Biochemist: The target is a U-box domain-containing protein from Bdelloidea: MSSVDIQQYLICPLTLQLFNDPVTAEDGHTYERKAITEWITQHDTSPVTKKFLSINRLTPNCAIKDAVETFERQQAQRNIQSDVSIADANANG

The starting binder is a nanobody, numbered sequentially along its chain: EVQLVESGGGVVQPGRSLRLSCAASGFEIEFFALHWVRQAPGKGLEWIGNIAMLGTTNYNPSLKSLVTISRDDSTNTLYLQMNSLRAEDTAIYYCARGDPLFGYRYFDLNYLDSWGKGTLVTVSS

The predicted pose of the binder on its target:
């Protein structure tokens, strides 16, 4: 996987994987829900600030969720558009 | 002082398995991303994979079926299991530490802030 093709905001810092269910914690950082939930169970503190974090104060980040979905659609569309763009380039030339 | 020390390298026959270790000191490995990187003779650095703070592993797709990364937080040690070794796996193998807050930086070798000296693996009949 080319890391330079994926914007940093789309990747969970705890898993280094594309977000599926991004949530923003009280520390102001966005995490994958399952990841930060597991982290809080083990450490009960922010992985960043080391201050207490509550599992009950995780707010869904719909903007990042939408951005991931848009990225995934663009990747699929780029594969189709690559085939069509080759044909279109020939027609326009 | 942050230190990473690789061990377990040596000469192995093709088709065999080998487990490398990386002993960390000066920090607790569960609070960082840890990476394995290799350099074959005459080649550039090749990222093998990492293990994130919660134990989630990510791999170079070309190597995913051949390697497994794990860690033991109680001994502060990172491991690389390599299976079905071939001559092209001959390389110096390094472990390295990444910034835990930047996913992009975990995939960018220039942002790995501490490296071990490496351990040589030679796959030879």
């Amino acid at each position: 996987m080319s890391s330079v093709d994926i914007q940093q905001y789309l990747i969970c810092p705890l898993t280094l994987q594309l977000f599926n269910d991004p949530v923003t914690a009280e520390d102001g950082h966005t995490y994958e829900r399952k990841a930060i939930t597991e982290w809080i169970t083990q450490h009960d503190t922010s992985p960043v600030t080391k201050k207490f974090l509550s599992i009950n104060r995780l707010t869904p980040n719909c903007a990042i969720k939408d951005a991931v979905e848009t990225f995934e659609r663009q990747q699929a569309q780029r594969n189709i558009q690559s085939d069509v763009s080759i044909a279109d380039a020939n027609a326009n030339g | 002082e942050v230190q990473l020390v690789e061990s377990g390298g040596g000469v192995v026959q093709p088709g065999r398995s080998l487990r490398l270790s990386c002993a960390a000191s000066g920090f607790e490995i569960e609070f960082f991303a840890l990476h394995w990187v290799r350099q074959a003779p005459g080649k550039g650095l090749e990222w093998i994979g990492n293990i994130a703070m919660l134990g989630t592993t990510n791999y170079n797709p070309s190597l995913k079926s051949l390697v497994t990364i794990s860690r033991d937080d109680s001994t502060n040690t990172l491991y690389l299991q390599m299976n079905s070794l071939r001559a092209e796996d001959t390389a110096i193998y390094y472990c390295a530490r990444g910034d835990p807050l930047f996913g992009y930086r975990y995939f960018d070798l220039n942002y790995l802030d501490s490296w071990g000296k490496g351990t040589l693996v030679t796959v030879s009949s």

Structural biologist: All structures and binding changes here are computed predictions, not measurements.

Biochemist: The first binder mutant changes phenylalanine 31 to tyrosine, alanine 52 to leucine, methionine 53 to leucine and proline 100 to valine. What happens?

Structural biologist: It is predicted to be beneficial and becomes the incumbent, the design to build on. In CDR1, Tyr31 keeps target Trp39, trades His43 for Pro47 and Lys50, and hydrogen-bonds to Thr45. In CDR2, Leu52 holds target Leu16 but loses Thr15, while Leu53 still covers Leu14, Trp39 and Pro47. Val100 settles against target Pro13 and Val48. The binder shifts, gaining CDR3 contacts and shedding some in CDR2, so no single substitution earns the credit.

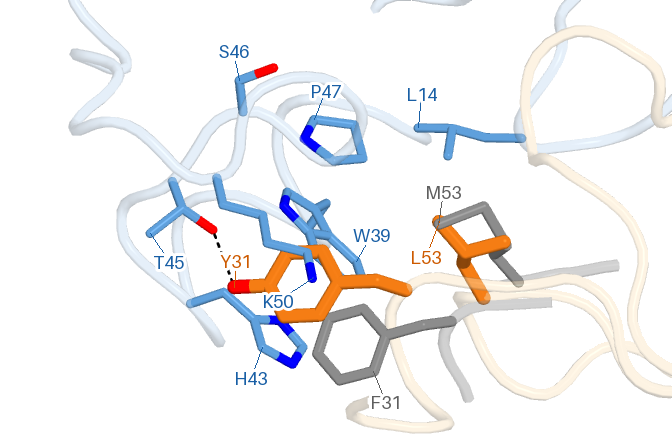
Phenylalanine 31 to tyrosine and methionine 53 to leucine (old gray, new orange), with target Leu14, Trp39 and Thr45 in blue. In every panel, a dashed line is a polar contact in that particular model; only those that persist from model to model count as bonds in the text.

Biochemist: What about asparagine 50 to aspartate with leucine 52 to tyrosine?

Structural biologist: This CDR2 pair is predicted to be deleterious. Tyr52 still meets target Leu16, but position 50 loses its faint touch there. The binder shifts, and its Arg105 gives up a salt bridge to target Asp5 and a hydrogen bond to Gln8.

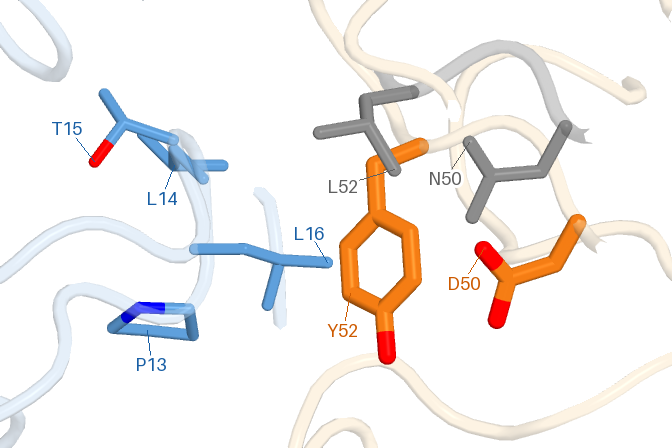
Asparagine 50 to aspartate and leucine 52 to tyrosine, near target Leu16.

Biochemist: And leucine 34 to methionine with glycine 98 to glutamine?

Structural biologist: The prediction is neutral, so the incumbent stays. Position 34 in CDR1 makes no lasting target contact either way, and Gln98 in CDR3 only grazes target Leu16.

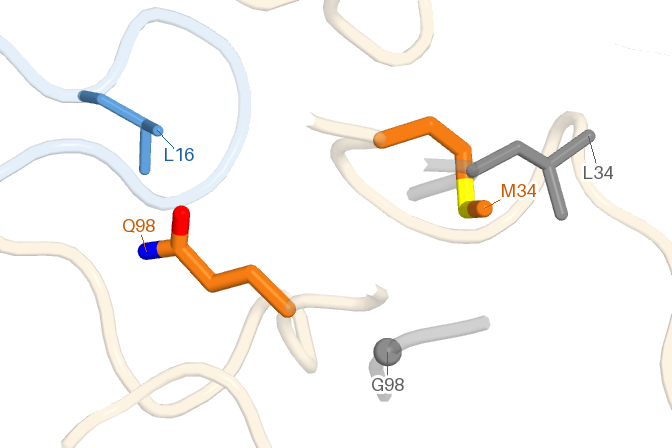
Leucine 34 to methionine and glycine 98 to glutamine, with target Leu16.

Biochemist: Leucine 52 to threonine, valine 100 to methionine, phenylalanine 102 to histidine and tyrosine 104 to glutamine?

Structural biologist: Together they are predicted to be strongly deleterious, and the binder cannot be placed reliably. The old side chains at 52, 100 and 104 cover target Leu16, Pro13, Val48 and Ile11, so lost hydrophobic packing is a plausible cause.

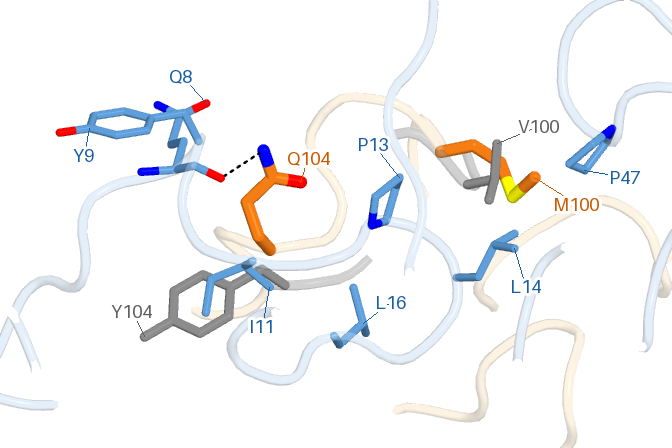
Valine 100 to methionine and tyrosine 104 to glutamine, with target Gln8, Ile11 and Pro13.

Biochemist: How about leucine 53 to glutamine and leucine 54 to glutamine?

Structural biologist: A strongly deleterious effect is predicted, with no trustworthy docking. These CDR2 leucines lie against target Leu14 and Trp39, a greasy surface that probably repays polar amides poorly for shedding water.

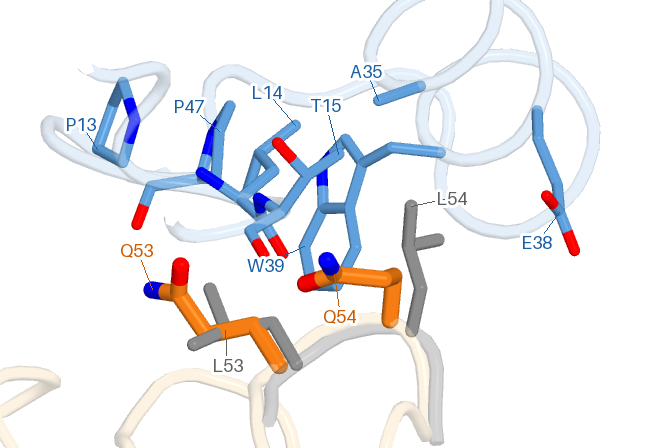
Leucines 53 and 54 to glutamine, overlaid on the incumbent's pose near target Leu14 and Trp39.

Biochemist: Glutamate 30 to aspartate, plus leucine 112 to phenylalanine?

Structural biologist: That is predicted to be deleterious. Asp30 in CDR1 hydrogen-bonds to target His43, which glutamate only brushes, while binder Arg105 loses target Gln8. Position 112 stays off the interface. The contacts do not clearly explain the decline.

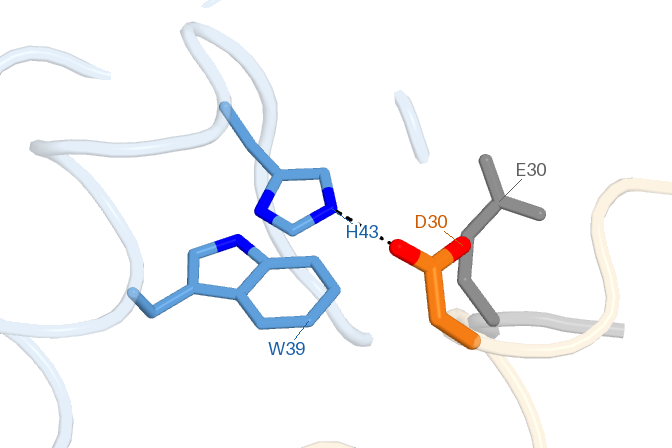
Glutamate 30 to aspartate, beside target Trp39 and His43.

Biochemist: Take glutamate 28 to leucine, tyrosine 31 to isoleucine, glycine 103 to lysine and tyrosine 106 to valine.

Structural biologist: The prediction is strongly deleterious, and the binder's placement becomes uncertain. The mutant removes Tyr31's ring from target Trp39 and Tyr106's from target Leu16, though the blame cannot be apportioned.

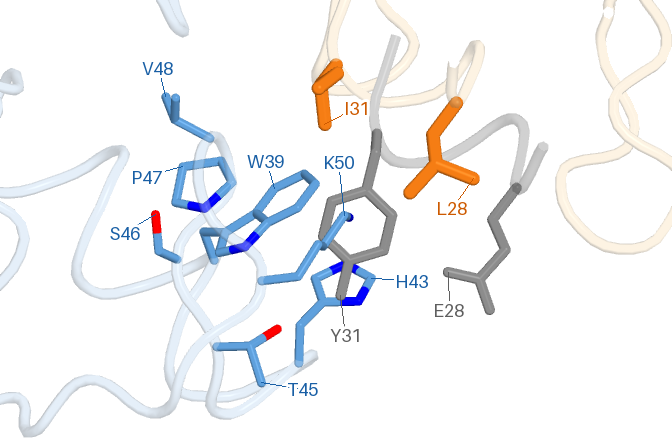
Glutamate 28 to leucine and tyrosine 31 to isoleucine, with target Trp39 and Lys50.

Biochemist: Asparagine 50 to glutamine, leucine 53 to valine, leucine 54 to aspartate and leucine 101 to proline?

Structural biologist: This set is predicted to be strongly deleterious, leaving no dependable complex. Aspartate would bring negative charge beside target Glu38, and proline may distort CDR3 where Leu101 meets target His29 and Val48.

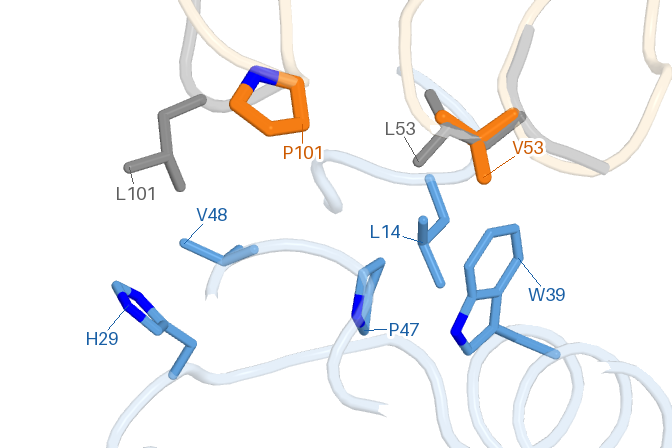
Leucine 53 to valine and leucine 101 to proline, overlaid on the incumbent's pose near target His29, Trp39 and Val48.

Biochemist: What of glycine 103 to arginine with tyrosine 104 to arginine?

Structural biologist: They are predicted to be neutral and are not kept. Arg103 reaches target Pro13 and hydrogen-bonds to the Ile11 backbone. Position 104 keeps target Gln8 but loses Gln7 and Ile11, and binder Arg105 loses its polar links. These CDR3 gains and losses may cancel.

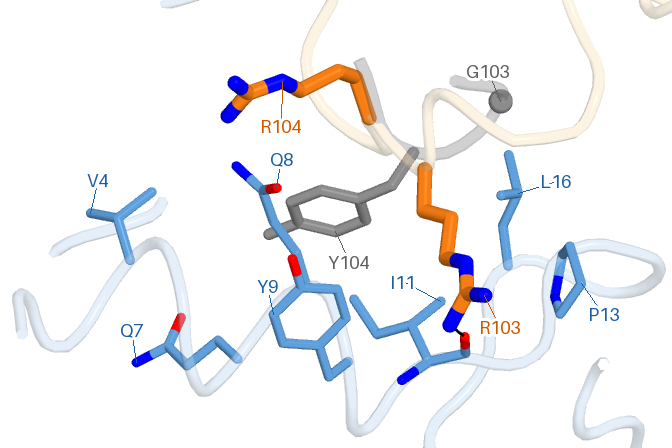
Glycine 103 and tyrosine 104 to arginine, with target Gln8, Ile11 and Pro13.

Biochemist: Tyrosine 31 to isoleucine with glycine 103 to glutamine?

Structural biologist: Strongly deleterious, by prediction, with no settled binding mode. Since position 103 accommodates arginine in the previous mutant, I suspect Ile31, which lacks the ring and hydroxyl that suit target Trp39 and Thr45.

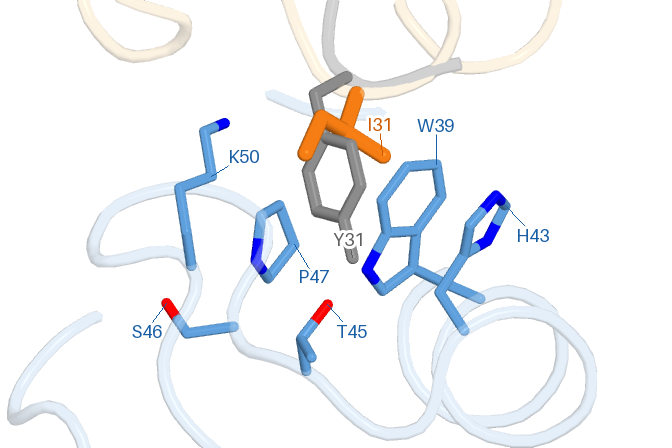
Tyrosine 31 to isoleucine, with target Trp39, Thr45 and Pro47.

Biochemist: Glycine 103 to tryptophan and arginine 105 to valine?

Structural biologist: The pair is predicted to be deleterious. Trp103 spreads across target Gln8, Ile11, Pro13 and Leu16, but binder Tyr104 loses Ile11, and Val105 cannot replace arginine's bonds to target Asp5 and Gln8. The added packing apparently fails to compensate.

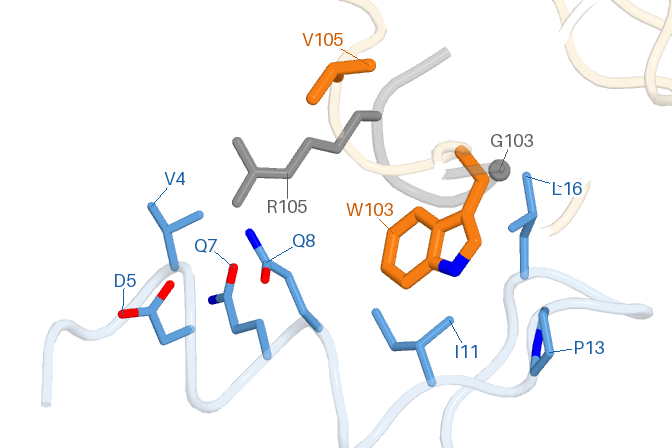
Glycine 103 to tryptophan and arginine 105 to valine, with target Asp5, Gln8 and Ile11.

Biochemist: And tyrosine 31 to phenylalanine with glycine 103 to serine?

Structural biologist: The predicted effect is strongly deleterious. Phe31 retains target Trp39 and Lys50 but loses Pro47 and the Thr45 hydrogen bond. Ser103 bonds to the backbone of target Pro13, while binder Tyr104 and Arg105 lose contacts. The tyrosine hydroxyl may matter, though serine could share the blame.

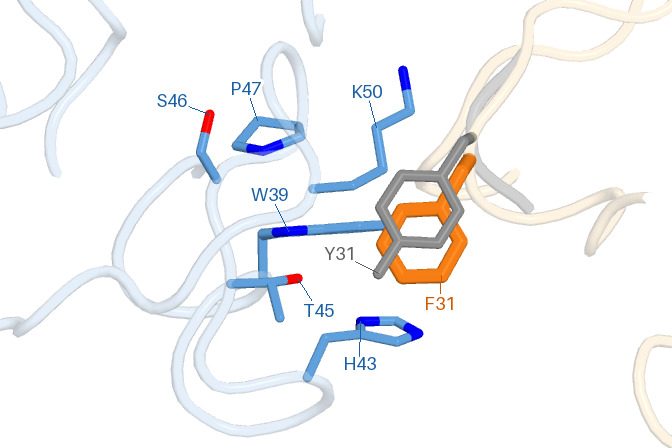
Tyrosine 31 to phenylalanine, with target Trp39, His43 and Thr45.

Biochemist: Glutamate 28 to arginine and asparagine 58 to phenylalanine?

Structural biologist: They are predicted to be strongly deleterious, with no reliable placement. Glu28 in CDR1 and Asn58 in CDR2 only skim target Lys50 and Leu16, respectively, so the contacts leave a drop this large unexplained.

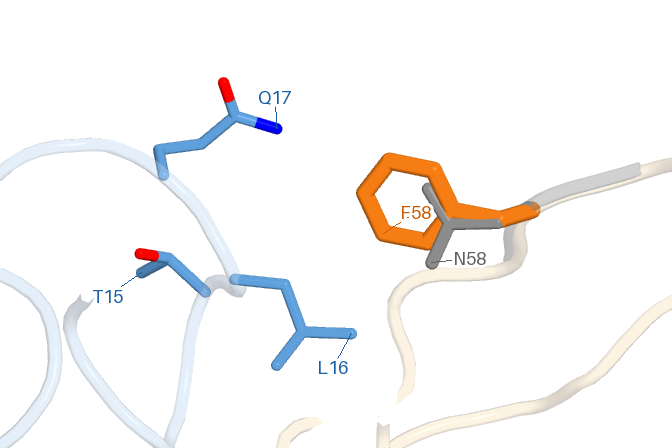
Asparagine 58 to phenylalanine, overlaid on the incumbent's pose near target Thr15, Leu16 and Gln17.

Biochemist: Leucine 53 to valine with valine 100 to tryptophan?

Structural biologist: The prediction is strongly deleterious, and no convincing complex forms. Valine may fall short of target Leu14 and Trp39, while tryptophan may crowd target Pro13 and Val48.

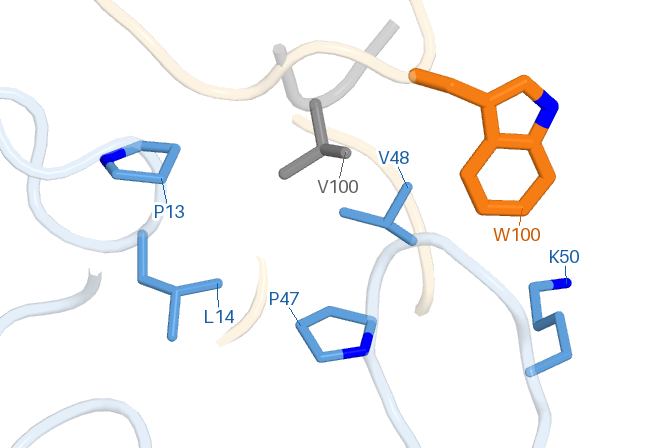
Valine 100 to tryptophan, with target Pro13 and Val48.

Biochemist: Glycine 103 to alanine with phenylalanine 107 to leucine?

Structural biologist: This mutant is predicted to be beneficial and becomes the incumbent. Ala103 rests against target Leu16, which glycine hardly reaches, and its methyl might also stiffen CDR3. Position 107 has no persistent target contact either way, but could contribute indirectly.

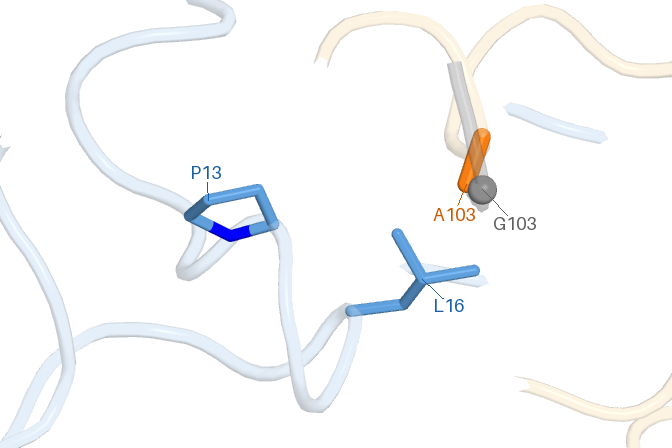
Glycine 103 to alanine, with target Pro13 and Leu16.

Biochemist: How about tyrosine 31 to glutamine and leucine 101 to glutamine?

Structural biologist: A deleterious effect is predicted. Gln31 keeps target Trp39 and bonds through its own backbone to Lys50, but loses Thr45 and Pro47. Gln101 keeps target Val48 but loses Pro13 and His29. New contacts from binder Phe32 and Val100 seem insufficient to compensate.

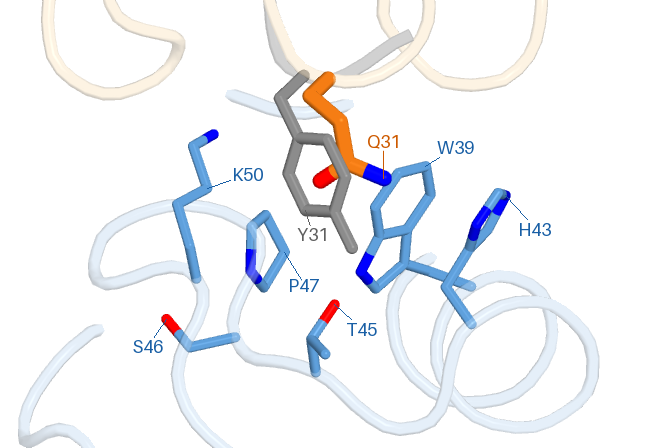
Tyrosine 31 to glutamine, with target Trp39, Thr45 and Lys50.

Biochemist: Leucine 54 to arginine with leucine 107 to histidine?

Structural biologist: That is predicted to be strongly deleterious, leaving the docking unresolved. Leu54 nestles against Ala35, Glu38 and Trp39 on a target helix, where a long, charged side chain may fit poorly despite the nearby glutamate. An effect of binder His107 cannot be excluded.

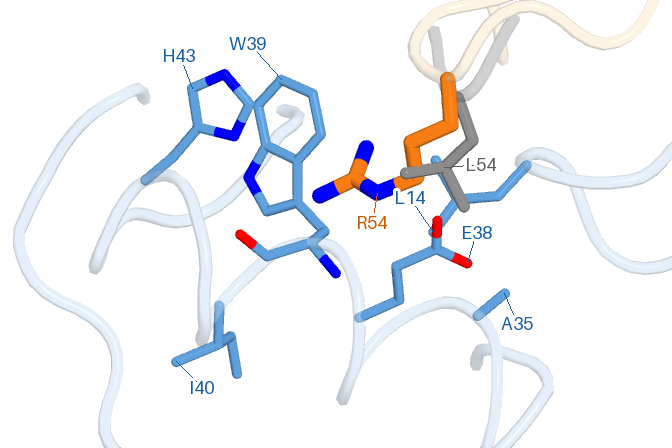
Leucine 54 to arginine, overlaid on the incumbent's pose near target Ala35, Glu38 and Trp39.

Biochemist: Phenylalanine 32 to tyrosine and alanine 33 to valine?

Structural biologist: These CDR1 substitutions are predicted to be beneficial, and both join the incumbent. Tyr32 turns a glancing contact with target Lys50 into packing and a hydrogen bond, suiting lysine's nonpolar stem and polar tip. Position 33 stays off the interface, so any contribution is probably indirect.

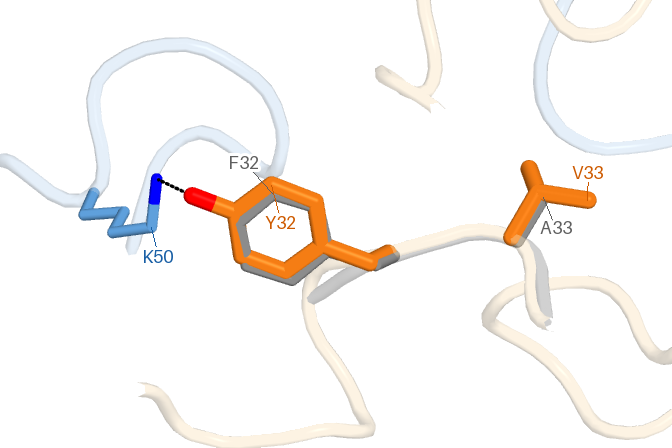
Phenylalanine 32 to tyrosine and alanine 33 to valine, with target Lys50.

Biochemist: Leucine 54 to tryptophan with tyrosine 104 to tryptophan?

Structural biologist: The prediction is strongly deleterious. Trp54 meets the same target helix residues as leucine, and Trp104 adds target Val4 to Gln8. Binder Glu30 gains a bond to target His43, while binder Leu52 loses target Thr15. These contacts do not account for so large a decline.

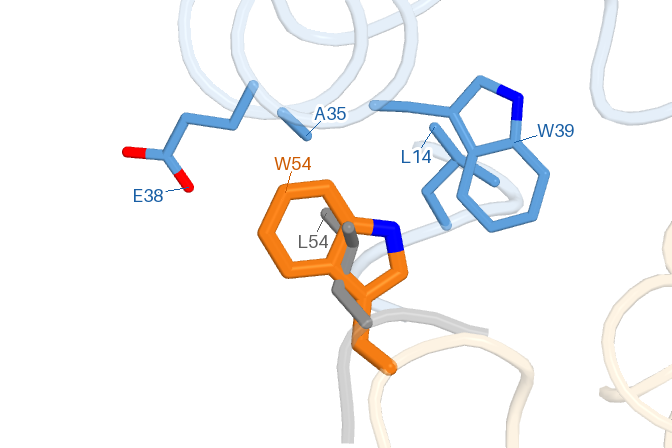
Leucine 54 to tryptophan, with target Ala35, Glu38 and Trp39.

Biochemist: Which design is best overall?

Structural biologist: The incumbent carrying Tyr31, Tyr32, Val33, Leu52, Leu53, Val100, Ala103 and Leu107 is predicted to bind far better than the start, with a confidently modelled interface: EVQLVESGGGVVQPGRSLRLSCAASGFEIEYYVLHWVRQAPGKGLEWIGNILLLGTTNYNPSLKSLVTISRDDSTNTLYLQMNSLRAEDTAIYYCARGDVLFAYRYLDLNYLDSWGKGTLVTVSS

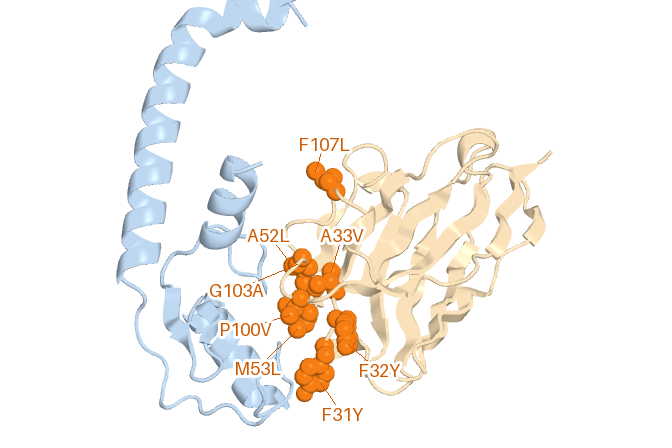
The final complex, with the target pale blue, the binder pale orange and side chains that differ from the start as orange spheres.

Biochemist: So what does this target want from a binder?

Structural biologist: The predictions favor moderately sized hydrophobic side chains at the center: leucines at 52, 53 and 54 over target Leu16, Leu14 and Trp39, Val100 and Leu101 around target Val48, and a small Ala103 against target Leu16. Around these, they favor tyrosines at 31 and 32, which pack and hydrogen-bond at target Thr45 and Lys50, along with Tyr104 on target Gln8 and Arg105 paired with target Asp5.

They disfavor polar or charged replacements for the binder's interface leucines, tryptophan at 54 or 100, and giving up Tyr31 or Arg105. Because the substitutions come in groups, each single-position preference is an inference.